# An antibody Fv against a Streptomyces Lrp/AsnC regulator

The site on this Lrp/AsnC family transcriptional regulator from Streptomyces posed a mixed chemical problem. It offered arginines and exposed backbone alongside prolines and alanines. A binder covering such a surface has to replace the water around charged and polar groups while fitting against small nonpolar ones.

Target sequence: MPVTFLGRAPARDLNAVHRTLAALPECRVVAAVTGPDNVLATLWLPGVGDIQRRETALCARLPSLTVTDRIVGLRTVKRMGHLLDEQGRRLGTRPIRPW

Starting design: VH: EVQLVESGGGLIQPGGSLRLSCAASGLTFSDYAMSWVRQAPGKGLEWVSVITVEGNTNYADSVKGRFTISRDNSKNTLYLQMNSLRAEDTAVYYCARMAGREDSWGQGTLVTVSS VL: DIQMTQSPSSLSASVGDRVTITCQASQDIELFLNWYQQKPGKAPKLLIYDANRLHTGVPSRFSGSGSGTDFTFTISSLQPEDIATYYCQQDYTIPETFGQGTRLEIK

Folding the sequences together gives this model.
Amino acid sequence: MPVTFLGRAPARDLNAVHRTLAALPECRVVAAVTGPDNVLATLWLPGVGDIQRRETALCARLPSLTVTDRIVGLRTVKRMGHLLDEQGRRLGTRPIRPW
Amino acid sequence: EVQLVESGGGLIQPGGSLRLSCAASGLTFSDYAMSWVRQAPGKGLEWVSVITVEGNTNYADSVKGRFTISRDNSKNTLYLQMNSLRAEDTAVYYCARMAGREDSWGQGTLVTVSS
Amino acid sequence: DIQMTQSPSSLSASVGDRVTITCQASQDIELFLNWYQQKPGKAPKLLIYDANRLHTGVPSRFSGSGSGTDFTFTISSLQPEDIATYYCQQDYTIPETFGQGTRLEIK
């Protein structure tokens, strides 16, 4: 189950936050984003009950990270140019166009 | 209880060198970026330098090339090597963990640069 | 570098007054603005982080607001122990610059 965390960290800690999140095996995406919440991370978690437990562990490990939002993905329709069914299995390909 | 204790300040002539130390306790030191902030007598706070968790460093323009921040995580100690000291470097130097929810400062150590 | 300008430089007020201090950043810093209190002979103490979040143990009479370039720090009812110099500080980019400070005195 994909869960996207939004948060913020100051400039001095941002690289450490990115590295720690990127090193997690369950982490699919880590990005620096614009706006007041400058951290975005998508983690694959076993269930909804794991969201609070994971957030608590992240905040303890990353004390300068403030988690501001938690977005549960209901269905991933496309990933990495692959079209997906409701079970996350590949249906086909729609290539990513370079900008 | 988190404690940050600076040492190594004193009186030095212009052109001299000093090394400041900051002993940290009550925290997992390696988890935090650490900063030096200084305050000249009767003046405001001036950001001096930071060392990140990864060991990346940055400096205020006024000290760049003369000051070197470093850390020894095995000793829970932050350092500031100050070379080519000038009168305008006279200040109280604070060691700080500027980490939002877990912000902590030492009491400071005075560096006086005078003939 | 981002310059932080505080106003006023100094201020006198009576116990019970509402006190307002402003801070202006030279560029957009979103919510990456902190407020520190420094009493004479002491290290700075964080009061407010992320523009409007009260640090643990800080009395509720202290508050912060604003975003972008214009920020406000407020003491809703001034107490005698609030005599201090107050600094804003940005942590949006390195170097993480401070405002010049506002000295607050009690009449």

All structures and binding outcomes here were computed by a predictive model, and none was measured experimentally. Numbering is sequential along each chain. Antibody residues are marked heavy or light, and the parent is the best design at each step.

In the starting model, light Asp91 and Glu96 formed salt bridges with target Arg12, and light Asp50 paired with target Arg8. Heavy Arg101 reached the target backbone around Pro63, while CDR-H2 lay against the target helix carrying Ala16.

## 1. Light R53K

Light R53K ranked worse than the starting design. The CDR-L2 arginine had rested against target Thr66, close to the like charge of target Arg8. Lysine kept that charge, but the complex could not be placed reliably, leaving the cause unclear.

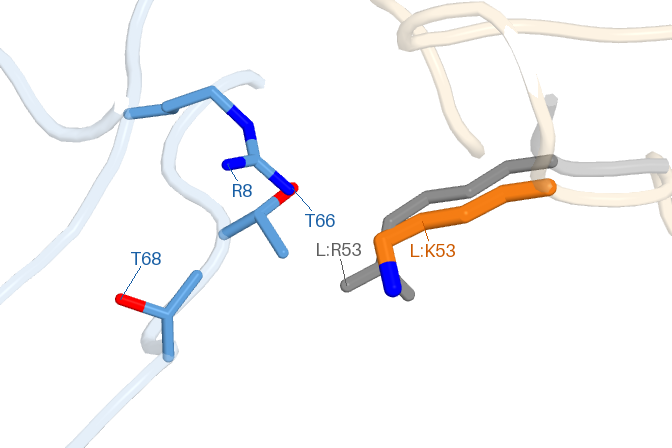
Light R53K near target Arg8, Thr66 and Thr68, with the old side chain gray, the new one orange and target residues blue. Here and below, any dashes link polar atoms that lie close in one sampled model; some don't hold up in repeat predictions, and the text doesn't count them.

## 2. Light R53N

Light R53N came out about level with the parent, so arginine stayed. Asparagine only grazed target Arg8 and Thr66. Relief of charge repulsion may have offset the lost packing, which would also fit the poorer showing of the still positive lysine.

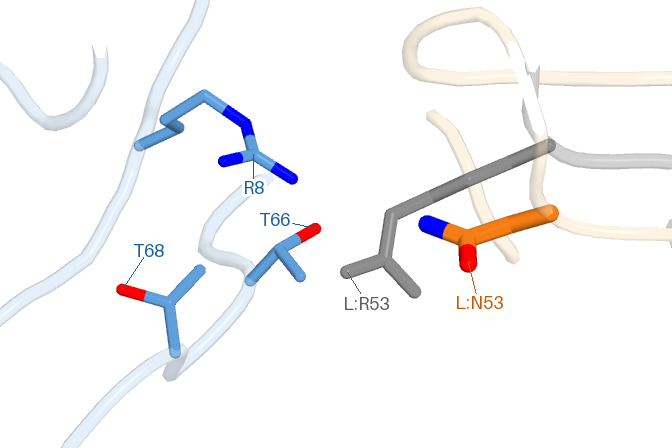
Light R53N with target Arg8, Thr66 and Thr68.

## 3. Light I94L

Light I94L ranked far better and became the parent. Isoleucine in CDR-L3 had pressed against target Ala11 and Arg12, whereas leucine only brushed Ala11. Meanwhile, heavy Val50 and light Asp91 gained packing against Arg12. Moving the side chain's branch one carbon outward may have let that arginine settle more closely between the two chains.

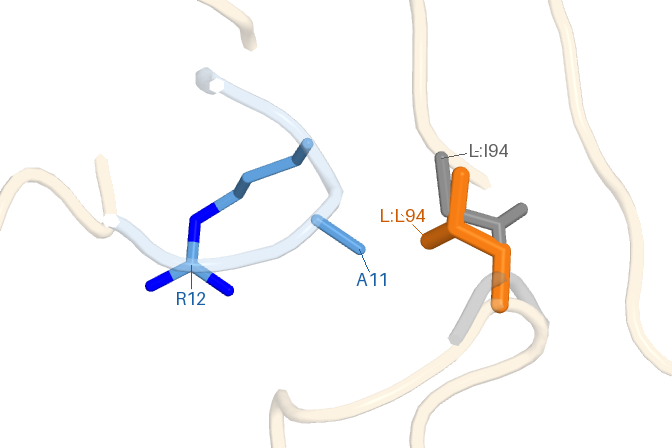
Light I94L beside target Ala11 and Arg12.

## 4. Heavy M98D

Heavy M98D was a far poorer predicted binder. Methionine in CDR-H3 had hydrogen-bonded to target Arg12 through its backbone, and the variant had no dependable pose. Although an acid near arginine looks attractive, Arg12 already had acidic partners, and another may have been costly to bury or disturbed the loop.

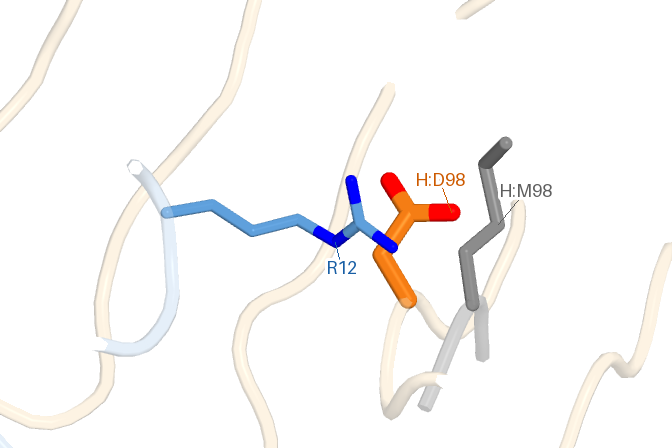
Heavy M98D with target Arg12.

## 5. Heavy Y32W

Heavy Y32W came out behind in the prediction. The parent's CDR-H1 tyrosine scarcely reached target Pro63, while tryptophan packed against it. Aromatic rings often suit proline, so the contacts did not explain the decline.

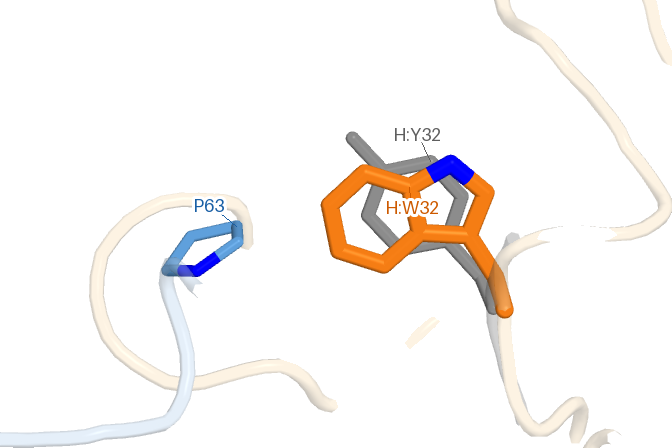
Heavy Y32W beside target Pro63.

## 6. Heavy A33M

With heavy A33M, the design ranked far worse. Alanine had sat directly against target Arg12, and with methionine the model found no convincing arrangement. The longer side chain probably lacked room beside the arginine.

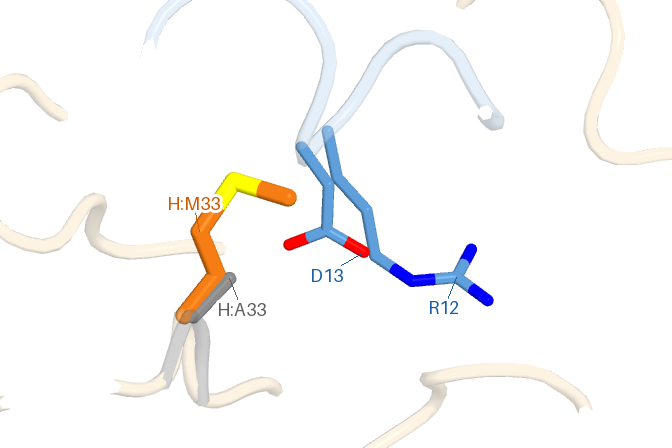
Heavy A33M laid onto the parent's pose, with target Arg12 and Asp13.

## 7. Heavy N56R

Heavy N56R left the ranking essentially unchanged and was not kept. Both asparagine and arginine made only glancing contact with target Asn15. This CDR-H2 position seemed too peripheral for the added length and charge to matter.

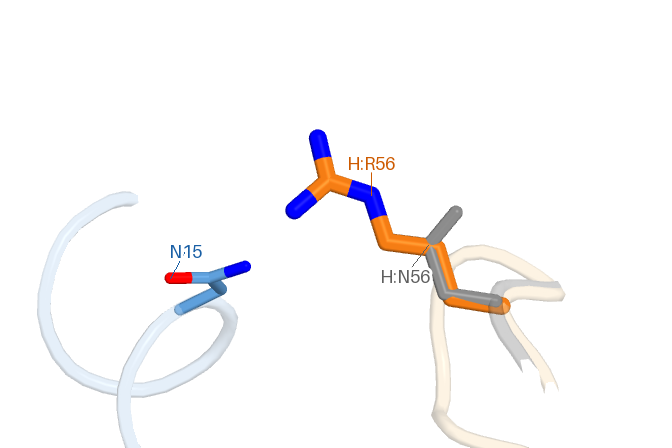
Heavy N56R near target Asn15.

## 8. Light E96I

Light E96I fell far behind in the prediction. Glutamate had lain against target Arg12 and formed a salt bridge with it, and the variant's pose was uncertain. Isoleucine can neither balance a charge nor accept side-chain hydrogen bonds, so it likely left the arginine poorly compensated.

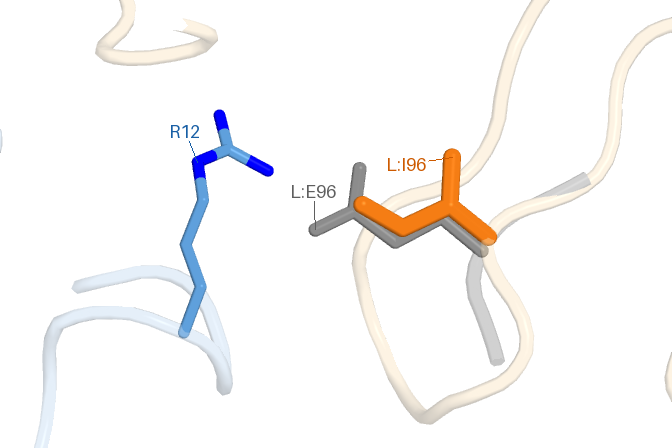
Light E96I superimposed on the parent's pose, with target Arg12.

## 9. Light Y92K

Light Y92K was a better predicted binder and was carried forward alongside light I94L. Tyrosine and lysine each just skimmed target Ala11, so direct contacts did not account for the gain. An effect on the shape or charge of CDR-L3 was possible.

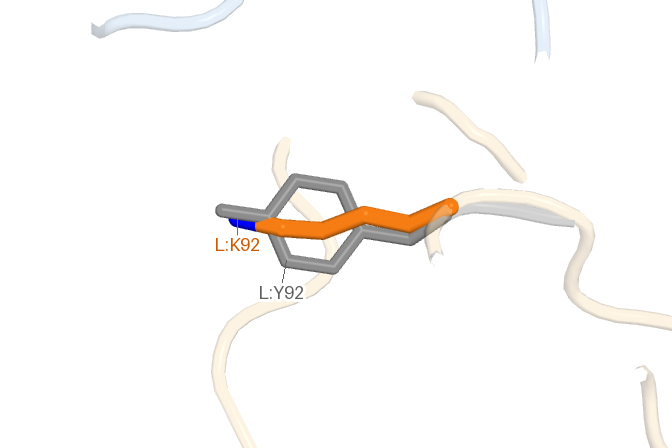
Light Y92K, with no target residue close enough to be drawn.

## 10. Heavy R101A

Heavy R101A ranked far worse. The CDR-H3 arginine had donated hydrogen bonds to the backbone of target Cys59, Leu62 and Leu65. It had also packed against target Pro63 and bonded to it backbone to backbone. Alanine held no stable contact, and light Arg53 lost its packing on target Thr66. The arginine appeared to anchor the loop on carbonyls at the end of a helix.

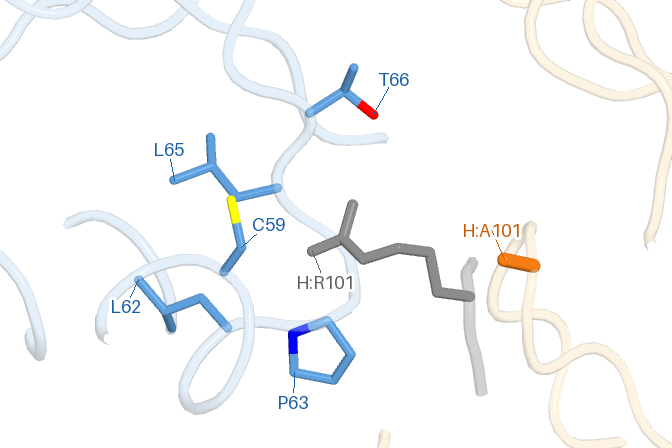
Heavy R101A with target Cys59, Leu62, Pro63 and Leu65.

## 11. Light L31S

Light L31S made no appreciable difference to the ranking, and leucine stayed. That CDR-L1 leucine had leaned on target Arg8 and Pro36. Serine instead hydrogen-bonded to Arg8, while light Asp50 lost its hydrogen bond to target Thr66. The gain and losses may have cancelled.

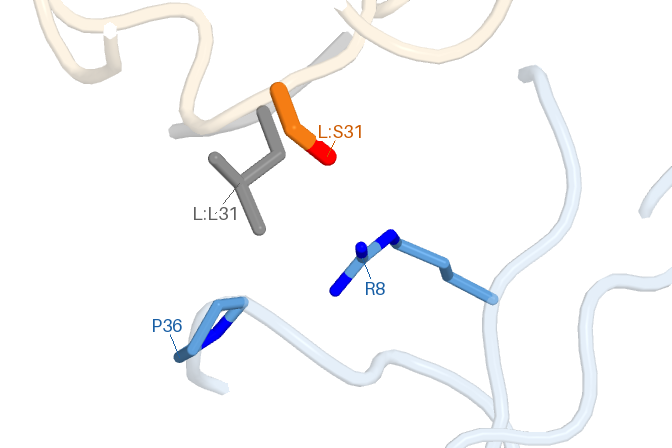
Light L31S near target Arg8 and Pro36.

## 12. Heavy R101K

Heavy R101K came out far behind the parent in the prediction. Lysine only brushed target Cys59 and Pro63, making none of arginine's hydrogen bonds. Heavy Tyr32 gained packing on Pro63, and light Leu31 lost it on target Arg8. Together with the alanine result, this suggested that the site needed arginine's flat array of hydrogen-bond donors, and that charge alone was insufficient.

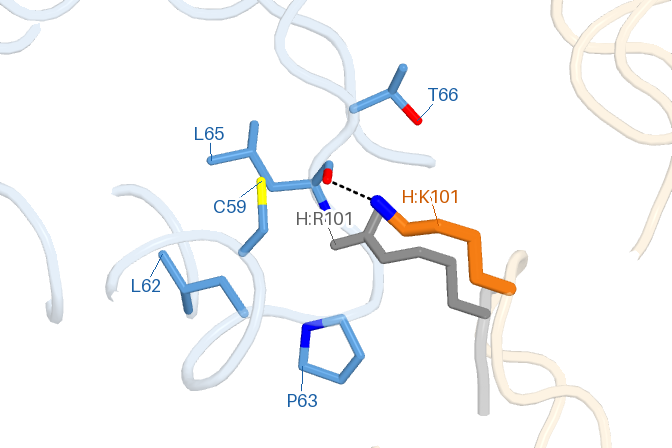
Heavy R101K with target Cys59, Leu62, Pro63 and Leu65.

## 13. Heavy A99G

Heavy A99G gave a far poorer predicted binder. Alanine had lightly touched target Pro63 and Ser64, whereas glycine grazed target Arg12. Heavy Arg101 lost its backbone-to-backbone bond with Pro63, and light Leu31 and Phe32 lost packing on target Arg8 and Ala9, respectively, although heavy Tyr32 gained it on Pro63. Such scattered changes suggested that glycine's flexibility had shifted CDR-H3 and the fit around it.

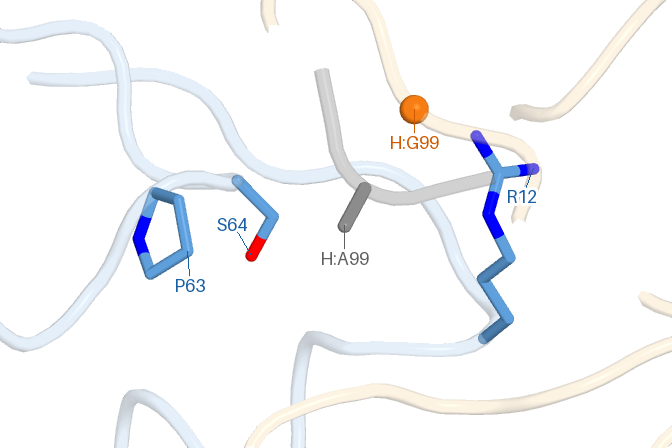
Heavy A99G with target Arg12, Pro63 and Ser64.

## 14. Heavy V50R

The heavy V50R mutation ranked far worse. Like valine, arginine packed against target Arg12, and light Leu94 closed in on target Ala11 and Arg12. However, heavy Ala33 lost its packing on Arg12, and target Ala16 lost both the packing of heavy Val53 and the hydrogen bond from heavy Glu54. A bulky positive residue beside Arg12 plausibly displaced the heavy-chain loops.

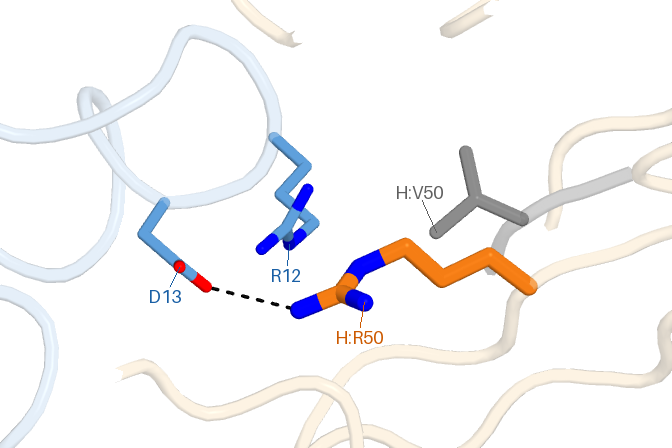
Heavy V50R beside target Arg12 and Asp13.

## 15. Light D50E

Light D50E ranked on a par with the parent and was not adopted. Glutamate preserved the salt bridge to target Arg8 and the hydrogen bond to target Thr66. It added packing on Thr66, as heavy Tyr32 did on target Pro63. Either acid seemed able to serve here.

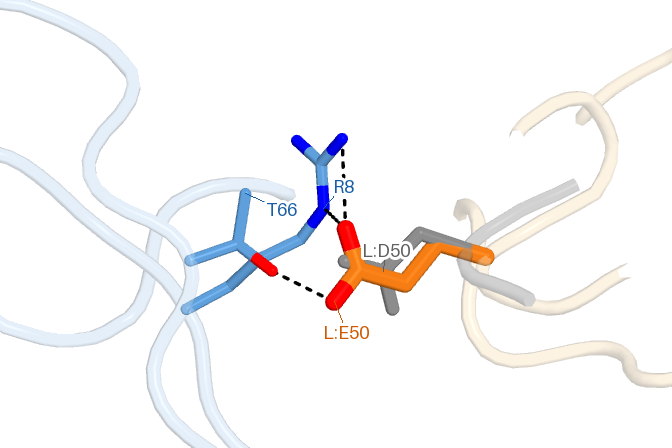
Light D50E with target Arg8 and Thr66.

## 16. Light E30A

After light E30A the prediction was about the same, and the parent stood. Glutamate had lain against target Gly35 and Pro36 without a salt bridge. Alanine kept the Pro36 contact, while light Asp50 lost its packing on target Arg8. The glutamate's charge and reach apparently contributed little.

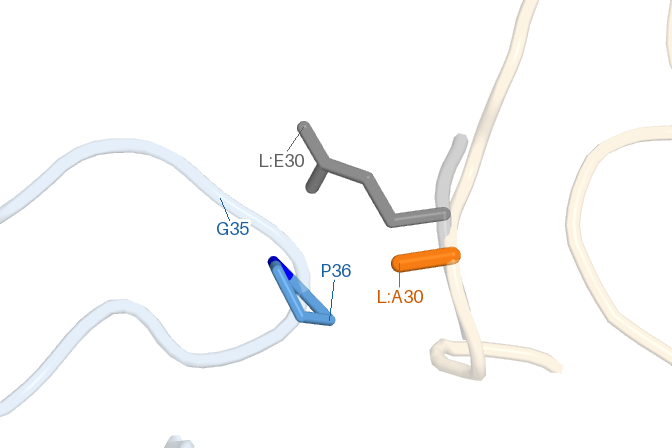
Light E30A beside target Gly35 and Pro36.

## 17. Heavy A99I

Heavy A99I ranked worse. Isoleucine packed against target Pro63, which alanine had only brushed, but heavy Arg101 again lost its backbone-to-backbone bond with that proline. Since glycine also cost this bond, alanine probably supported a loop shape that neither substitute maintained.

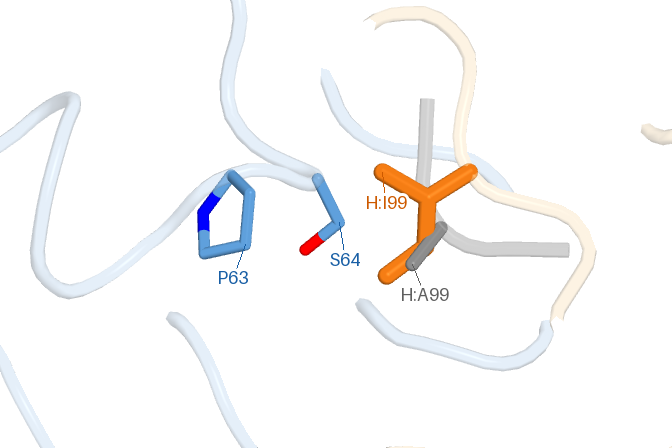
Heavy A99I near target Pro63 and Ser64.

## 18. Heavy G100H

Heavy G100H came out ahead in the prediction and was kept. Glycine had hardly reached target Pro63 and Ser64, whereas histidine packed against target Pro10 and Ser64. The ring seemed to fill unused space, outweighing the loss of packing between heavy Val50 and target Arg12.

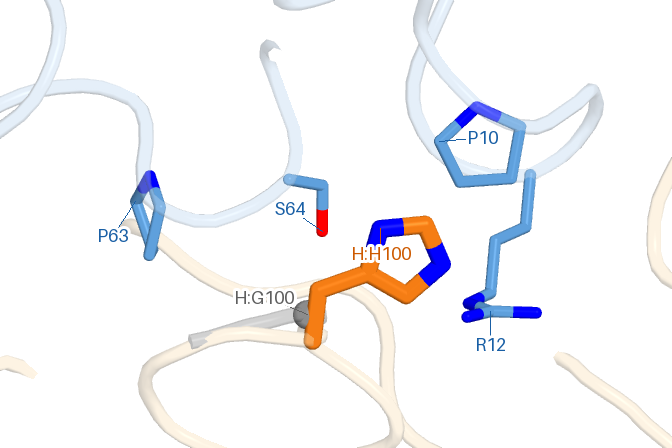
Heavy G100H with target Pro10, Arg12, Pro63 and Ser64.

## The resulting design

The best design combined light I94L, light Y92K and heavy G100H. It ranked far better than the start, and its interface was predicted with confidence.

Final design: VH: EVQLVESGGGLIQPGGSLRLSCAASGLTFSDYAMSWVRQAPGKGLEWVSVITVEGNTNYADSVKGRFTISRDNSKNTLYLQMNSLRAEDTAVYYCARMAHREDSWGQGTLVTVSS VL: DIQMTQSPSSLSASVGDRVTITCQASQDIELFLNWYQQKPGKAPKLLIYDANRLHTGVPSRFSGSGSGTDFTFTISSLQPEDIATYYCQQDKTLPETFGQGTRLEIK

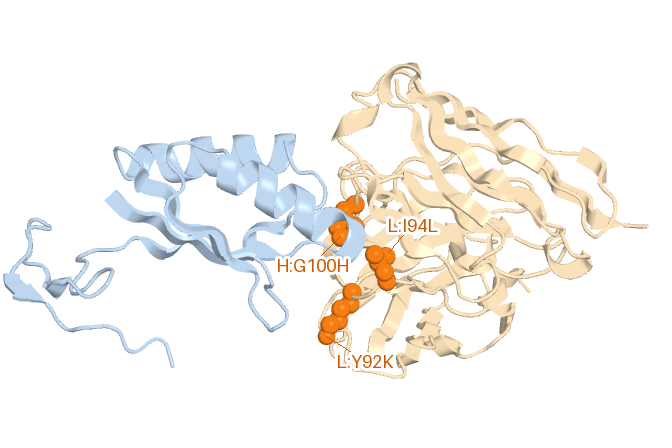
The whole final complex, with the target pale blue, the binder pale orange and side chains that differ from the start as orange spheres.

## What this target wants from a binder

The predictions favored a snug, acidic pocket for target Arg12, with salt bridges from light Glu96 and Asp91, although the latter was never varied. Around it they preferred small heavy Ala33, uncharged heavy Val50 and Met98, and leucine over isoleucine at light 94.

The other apparent anchor was heavy Arg101 on the target backbone from Cys59 to Leu65. Beside it, the predictions favored alanine at heavy 99 and histidine at heavy 100. Either acid at light 50 suited target Arg8, and lysine was preferred at light 92 for reasons that remained unclear. Light 30, light 31 and heavy 56 tolerated the substitutions tried, while light 53 accepted asparagine but not lysine.

The predictions argued against crowding the Arg12 pocket, adding charge to its walls, removing its glutamate, replacing heavy Arg101 even with lysine, or putting glycine at heavy 99. Extra bulk against target Pro63, from heavy 32 or 99, added contact but gave poorer predicted binders.